# Editing a nanobody against the CHD2 chromodomain

The target was a chromodomain of human chromodomain-helicase-DNA-binding protein 2: ETIEKVLDSRLGKKGATGASTTVYAIEANGDPSGDFDTEKDEGEIQYLIKWKGWSYIHSTWESEESLQQQKVKGLKKLENFKKKEDEIKQWLG

The starting binder was a nanobody: QLQLVESGGGLVQAGGSMRLSCAASRNIIDAYLGWHRQAPGKQRELVAKISFMTRDDADSVKGRFTISRDNTKNTVYLQMNSLKVEDTAVYYCAAFDIDDSEGYWGQGTQVTVSS

In silico complex, binder last:
């Protein structure tokens, strides 16, 4: 339950987080946020979390609220990512 | 330090396809990667970007170009289909490494689409 790194962010379908969002789960069952319709579905900001002790293919999309409720360690990594996020987007254009 | 080297450009007829490659000098699994292009007399523009799990392409190329990556070869690709004369440009590979907060560019490869 320790955050190693935040890999990305997205506006995703609310609740499309956790174990159903690993690389393997998405390949097997599709992305649970894949049918997200911003006009009829509630959205939330989600972060792609690389977990300490797990390989990259076990990364999951999580909301900040979910991470806080689960009392995960390493929330400072999320705060640092948020500070860098605008720089990343500007760099990429 | 991250070095990026593009290849695969050249001359192609309109309606044709071409695949660009960008070799990275080290592991790129957690980098933001992208392809940009600059046509004569125009500003450089993002064409496609990819992170670990997500990809997106620009409206100007929507549905025609696909970015992909092979992490075992430290390589990012741009598959260009249904090419148009207006796609003529120098194409640049770009990477932003989250860990060192540094952006990197390749030298560019020329793509010329003839009618």
């Amino acid at each position: 339950e320790t955050i190693e790194k935040v890999l990305d962010s997205r506006l995703g379908k609310k609740g499309a987080t956790g174990a159903s969002t690993t690389v393997y789960a998405i390949e097997a069952n599709g992305d649970p946020s894949g049918d997200f319709d911003t006009e009829k579905d509630e959205g939330e900001i989600q972060y792609l979390i690389k977990w300490k002790g797990w390989s990259y293919i076990h990364s999951t999309w999580e909301s900040e609220e979910s991470l806080q409720q689960q009392k995960v360690k390493g929330l400072k990594k999320l705060e640092n990512f948020k500070k860098k996020e605008d720089e990343i987007k500007q760099w990429l254009g | 330090q991250l070095q990026l080297v593009e290849s695969g450009g050249g001359l192609v007829q309109a309606g044709g396809s071409m695949r660009l490659s960008c070799a990275a000098s080290r592991n790129i699994i957690d980098a933001y990667l992208g392809w940009h292009r600059q046509a004569p007399g125009k500003q450089r523009e993002l064409v496609a970007k990819i992170s670990f799990m997500t990809r997106d392409d620009a409206d100007s190329v929507k549905g025609r170009f696909t970015i992909s990556r092979d992490n075992t070869k430290n390589t990012v690709y741009l598959q260009m289909n249904s090419l148009k004369v207006e796609d003529t440009a120098v194409y640049y590979c770009a990477a932003f490494d989250i860990d060192d907060s540094e952006g990197y560019w390749g030298q560019g490869t020329q793509v010329t689409v003839s009618s």

The target site combined a strand bearing Lys5, Leu7 and Asp8, a hydrophobic patch around Leu48, Tyr56 and Trp61, and a terminal helix presenting Phe81, Ile88, Trp91 and Leu92.

All structures and binding outcomes here were computed, not measured. Each mutant was made from the best binder so far, the template. Edited residues are always the binder's, and numbering is sequential, following no antibody scheme.

## Tyr32→Ile + Ala95→Leu

In CDR1, Tyr32 hydrogen-bonded to the target's Asp8 and Leu7 backbone and touched Ile88 and Leu92. In CDR3, Ala95 grazed target Trp91.

The mutant was far superior by the score and became the template. The pose shifted, with Ile32 against target Ile88 and Leu95 lacking a steady partner. Binder Met53 and Thr54 gained backbone hydrogen bonds to target Asp8, so the pair may have let CDR2 settle closer.

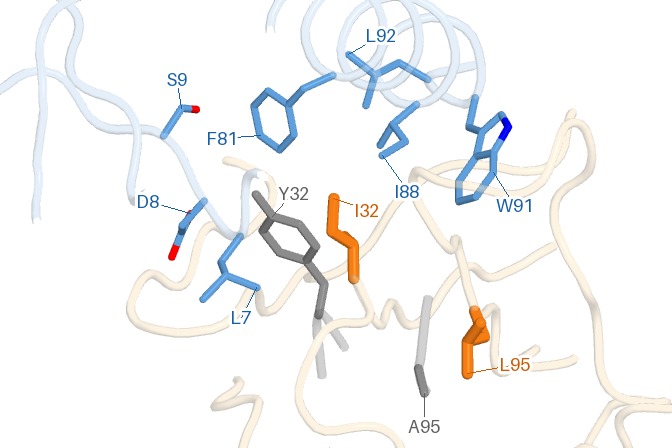
Tyr32→Ile + Ala95→Leu near target Asp8, Ile88 and Trp91, with old side chains gray, new ones orange and target residues blue. Only one of the repeated predictions is pictured each time, with dashes for its possible hydrogen bonds; the text counts only contacts that most of the models share.

## Leu95→Ala + Ile98→Leu

Leu95 had no lasting contact, while its CDR3 neighbor Ile98 lay against target Phe81 and Lys84.

This better predicted binder was carried forward. Ala95 again grazed target Trp91, and Leu98 touched target Leu7 and Phe81, its backbone bonding to Lys84. Leucine's shape may bridge strand and helix better, though neither edit was tested alone.

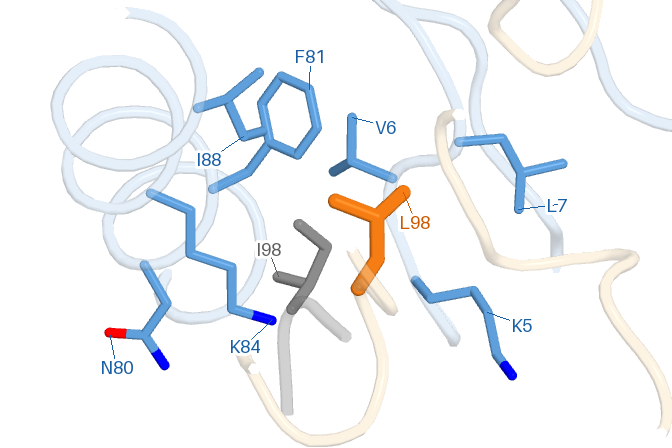
Ile98→Leu near target Leu7, Phe81 and Lys84.

## Ser51→Gly + Ser101→Gly

Ser51 in CDR2 hydrogen-bonded to target Asp8, and Ser101 in CDR3 brushed target Lys84 and Glu87.

By the score the mutant was inferior, so the template stayed. Gly51 lost the hydrogen bond, although binder Phe52 gained one to Asp8 through its backbone. Binder Ile32 also left target Ile88, which may have contributed.

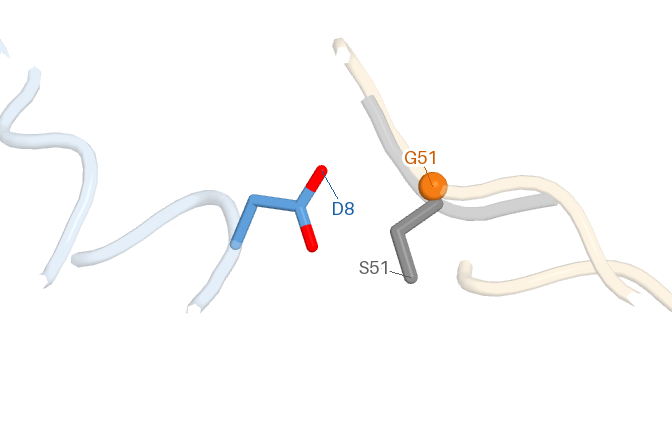
Ser51→Gly beside target Asp8.

## Ser51→Gly + Arg55→Thr

Ser51, bonded to target Asp8, was now edited with Arg55, a CDR2 residue without steady contacts.

Predicted binding was essentially unchanged, and the template was kept. Thr55 found no partner either. The backbone of binder Phe52 again bonded to target Asp8, perhaps compensating for the missing hydroxyl.

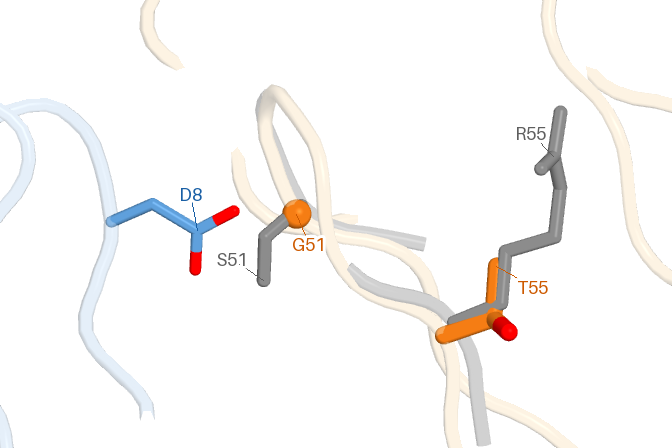
Ser51→Gly + Arg55→Thr with target Asp8.

## Ile32→Tyr + Phe52→Ile

Ile32 touched target Ile88, while Phe52 in CDR2 covered target Leu7, Leu48 and Tyr56.

A far poorer predicted binder resulted and was dropped. Tyr32 regained broad contacts, but Ile52 reached only target Leu7. The smaller side chain probably underfilled the hydrophobic patch, though tyrosine may share the blame.

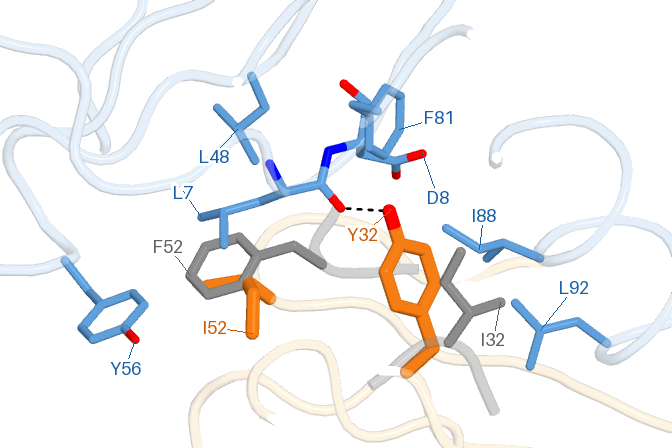
Ile32→Tyr + Phe52→Ile near target Leu7, Leu48, Tyr56 and Ile88.

## Ile32→His + Arg55→Thr + Asp57→Tyr

Ile32 rested on target Ile88, whereas Arg55 and Asp57 in CDR2 had no steady partners.

The mutant proved superior by the score and became the template. His32 kept the Ile88 contact and added a hydrogen bond to the target's Leu7 backbone, suggesting that a compact polar ring suits this spot. Thr55 and Tyr57 stayed off the interface, but could have acted indirectly.

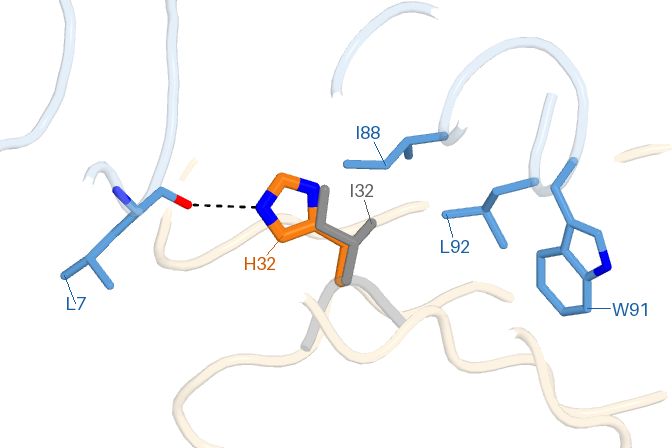
Ile32→His near target Leu7 and Ile88.

## Ser51→Arg + Thr54→Lys

Both CDR2 hydroxyls hydrogen-bonded to target Asp8, and Thr54 also touched target Trp61.

This mutant was far inferior by the score and was discarded. Arg51 formed a salt bridge with Asp8, but Lys54 held nothing, and binder His36 lost target Leu92. Complementary charge apparently could not replace short, well-placed hydrogen bonds.

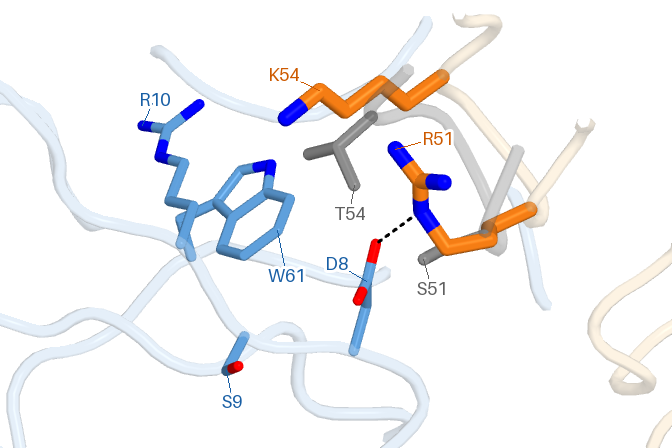
Ser51→Arg + Thr54→Lys near target Asp8 and Trp61.

## Asp99→Glu + Tyr104→Met

In CDR3, Asp99 formed a salt bridge with target Lys5, and Tyr104 skimmed target Trp91.

The pair gave a poorer predicted binder, leaving the template in place. The pose shifted, and neither new residue held a contact. Glutamate keeps the charge, but its extra length may have misplaced the carboxylate.

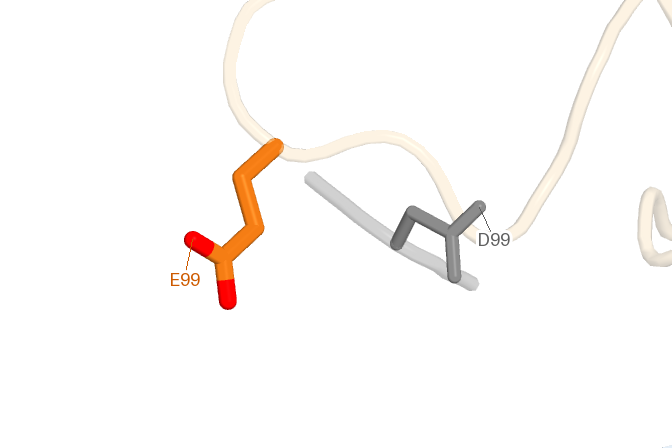
Asp99→Glu, with the old binder laid onto the new pose and no target residue close enough to draw.

## Lys49→Asn + Phe96→Met + Tyr104→Met

Lys49 in CDR2 touched target Leu92 and bonded to the Gly93 backbone, despite the like charge of target Lys89 nearby. Phe96 in CDR3 lay across target Lys84, Glu87, Ile88 and Trp91, the last of which Tyr104 grazed.

Far inferior by the score, the mutant was set aside. Asn49 and Met104 had no stable contacts, and Met96 moved toward target Phe81, losing Trp91. The hold on the helix end probably loosened.

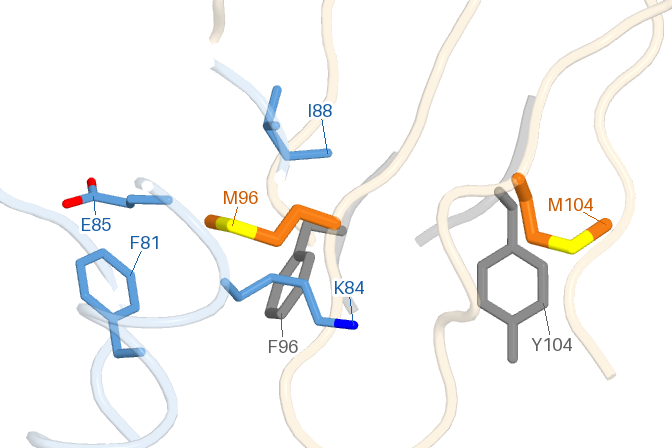
Phe96→Met + Tyr104→Met with target Phe81, Lys84 and Ile88, the old binder laid onto the new pose.

## Lys49→Val + Phe96→Arg

Lys49 held the target's terminal Leu92 and Gly93, while Phe96 covered its helix around Ile88 and Trp91.

The template survived, as this was a much poorer predicted binder. Val49 kept only Leu92, and Arg96 formed a salt bridge with target Glu87 but lost Trp91. As in the previous mutant, losing the aromatic ring, the lysine's hydrogen bond or both could explain the result.

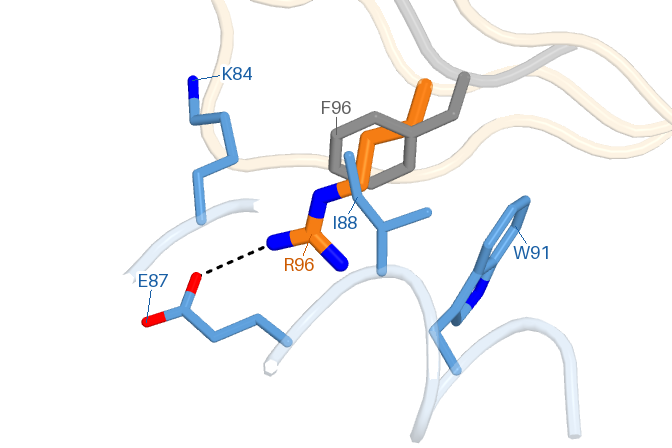
Phe96→Arg near target Glu87, Ile88 and Trp91.

## Ser51→Tyr + Phe52→Asn

Both old residues bonded to target Asp8, and Phe52 also covered target Leu7, Leu48 and Tyr56.

The mutant was greatly inferior by the score and was not kept. It could not be placed reliably on the target, so crowding at position 51 and lost hydrophobic contact at 52 are only conjectures.

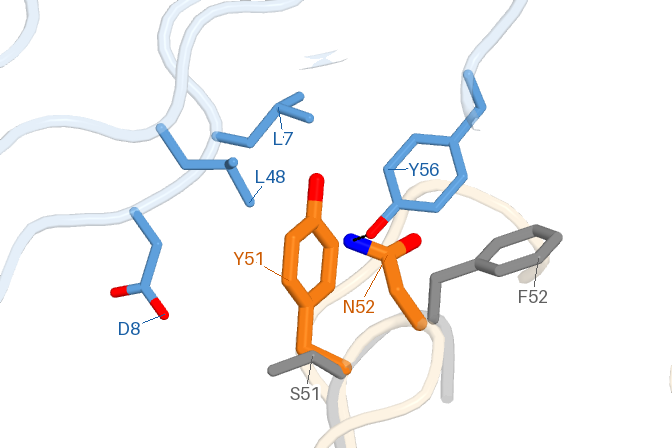
Ser51→Tyr + Phe52→Asn with target Asp8, Leu48 and Tyr56, the old binder laid onto the new pose.

## Ser51→Gly + Phe52→Leu

The same two residues, spanning target Asp8 and the hydrophobic patch, both became smaller.

The mutant was about level with the template, which stayed. Gly51 hardly reached Asp8, but Leu52 kept its backbone bond there and touched target Leu7 and Leu48. Unlike isoleucine earlier, leucine reached Leu48, which may explain why it was tolerated.

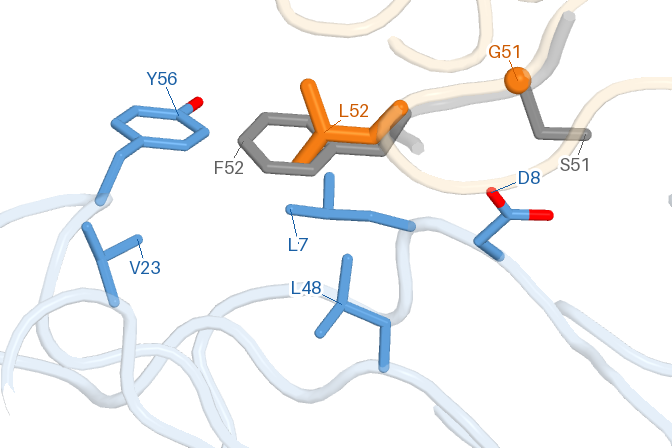
Ser51→Gly + Phe52→Leu near target Leu7, Asp8 and Leu48.

## Met53→His + Gly103→Lys

Met53 in CDR2 nestled against target Ile26, Leu48 and Trp61, its backbone bonding to Asp8. Gly103 in CDR3 brushed target Trp91.

Predicted binding was poorer, and neither edit was kept. Lys103 gained a salt bridge with target Glu87, but His53 made only glancing contacts. A polar ring probably fits this patch less well than flexible, nonpolar methionine.

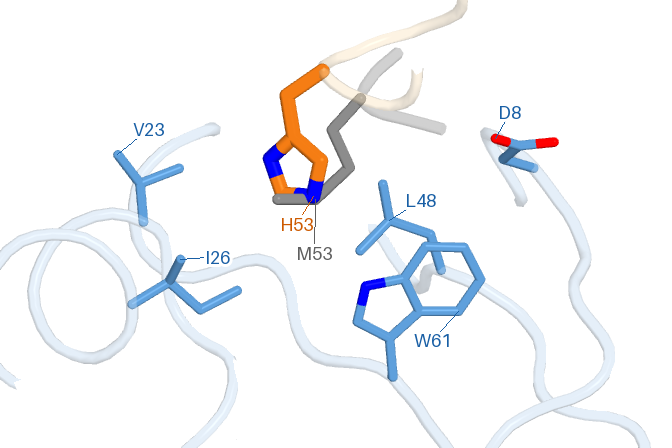
Met53→His near target Ile26, Leu48 and Trp61.

## Lys49→Thr + Asp99→Gln

Lys49 bonded to the target's Gly93 backbone, and Asp99 paired with target Lys5.

This mutant was inferior by the score and went no further. Thr49 merely grazed target Leu92, and Gln99 had no steady partner. Either lost polar link could account for the decline.

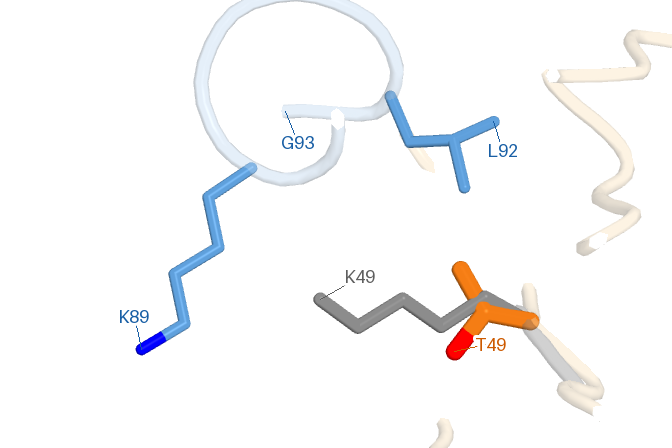
Lys49→Thr near target Lys89, Leu92 and Gly93.

## Phe52→Trp + Met53→Ile + Gly103→Trp

Phe52 and Met53 shared the patch around target Leu48, while Gly103 lay at the edge of target Trp91.

The result was a far poorer predicted binder, and the template stood. No dependable pose emerged, so contacts cannot explain it, although excess bulk is plausible.

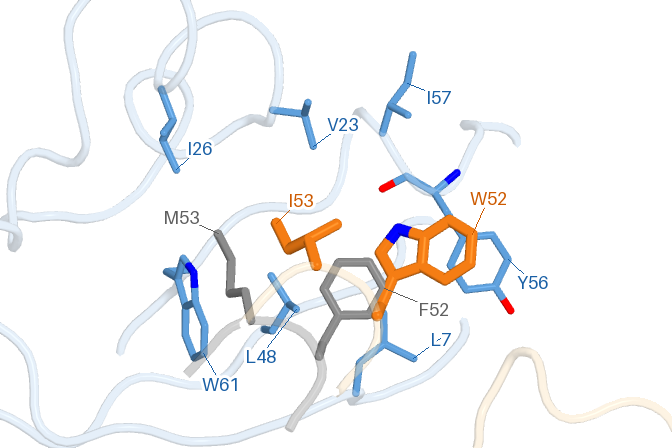
Phe52→Trp + Met53→Ile near target Leu48, Tyr56 and Trp61.

## Ser51→Gly + Ser101→Gly on the His32 template

Ser51 still bonded to target Asp8, and Ser101 lightly touched target Lys84 and Glu87.

This time the pair was superior by the score and was adopted. Both glycines made only faint contact, but binder His32 reached target Asp8, binder Leu98 regained target Phe81, and the backbone of binder Tyr104 bonded to target Trp91. Glycine may have let neighbors settle. The earlier template differed only at positions 32, 55 and 57, so the pair's effect evidently depended on that background.

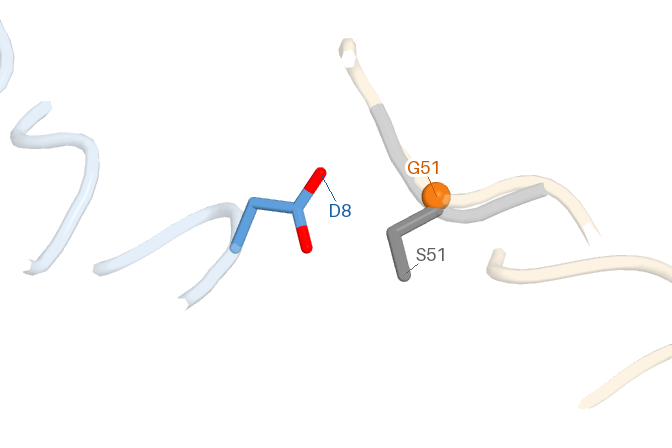
Ser51→Gly beside target Asp8.

## The final design and what the target wants

That last mutant was the best overall, a far better predicted binder than the start: QLQLVESGGGLVQAGGSMRLSCAASRNIIDAHLGWHRQAPGKQRELVAKIGFMTTDYADSVKGRFTISRDNTKNTVYLQMNSLKVEDTAVYYCAAFDLDDGEGYWGQGTQVTVSS

It carried Tyr32→His + Ser51→Gly + Arg55→Thr + Asp57→Tyr + Ile98→Leu + Ser101→Gly.

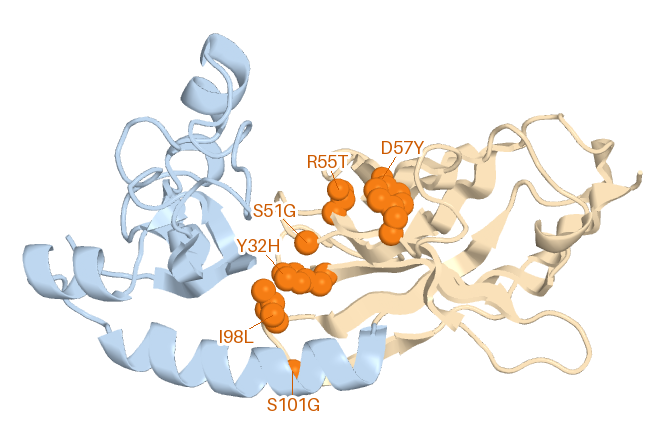
The final complex, with the target pale blue, the binder pale orange and side chains that differ from the start as orange spheres.

The predictions favor a binder with nonpolar side chains on the patch around target Leu48: phenylalanine or perhaps leucine at 52, and methionine at 53. They favor meeting target Asp8 with the binder's Thr54 and CDR2 backbone, keeping position 51 small and a compact histidine at 32. Along the target helix, the preferred binder offers aromatic Phe96 and aliphatic Leu98, with Lys49 reaching the chain's end. Binder Asp30 and Asp99 supply short acidic partners for target Lys5.

The predictions disfavor bulky residues at 51, polar ones at 52 or 53, and new salt bridges gained at the cost of existing packing or hydrogen bonds. Because the edits came in groups, these preferences for single positions remain inferences.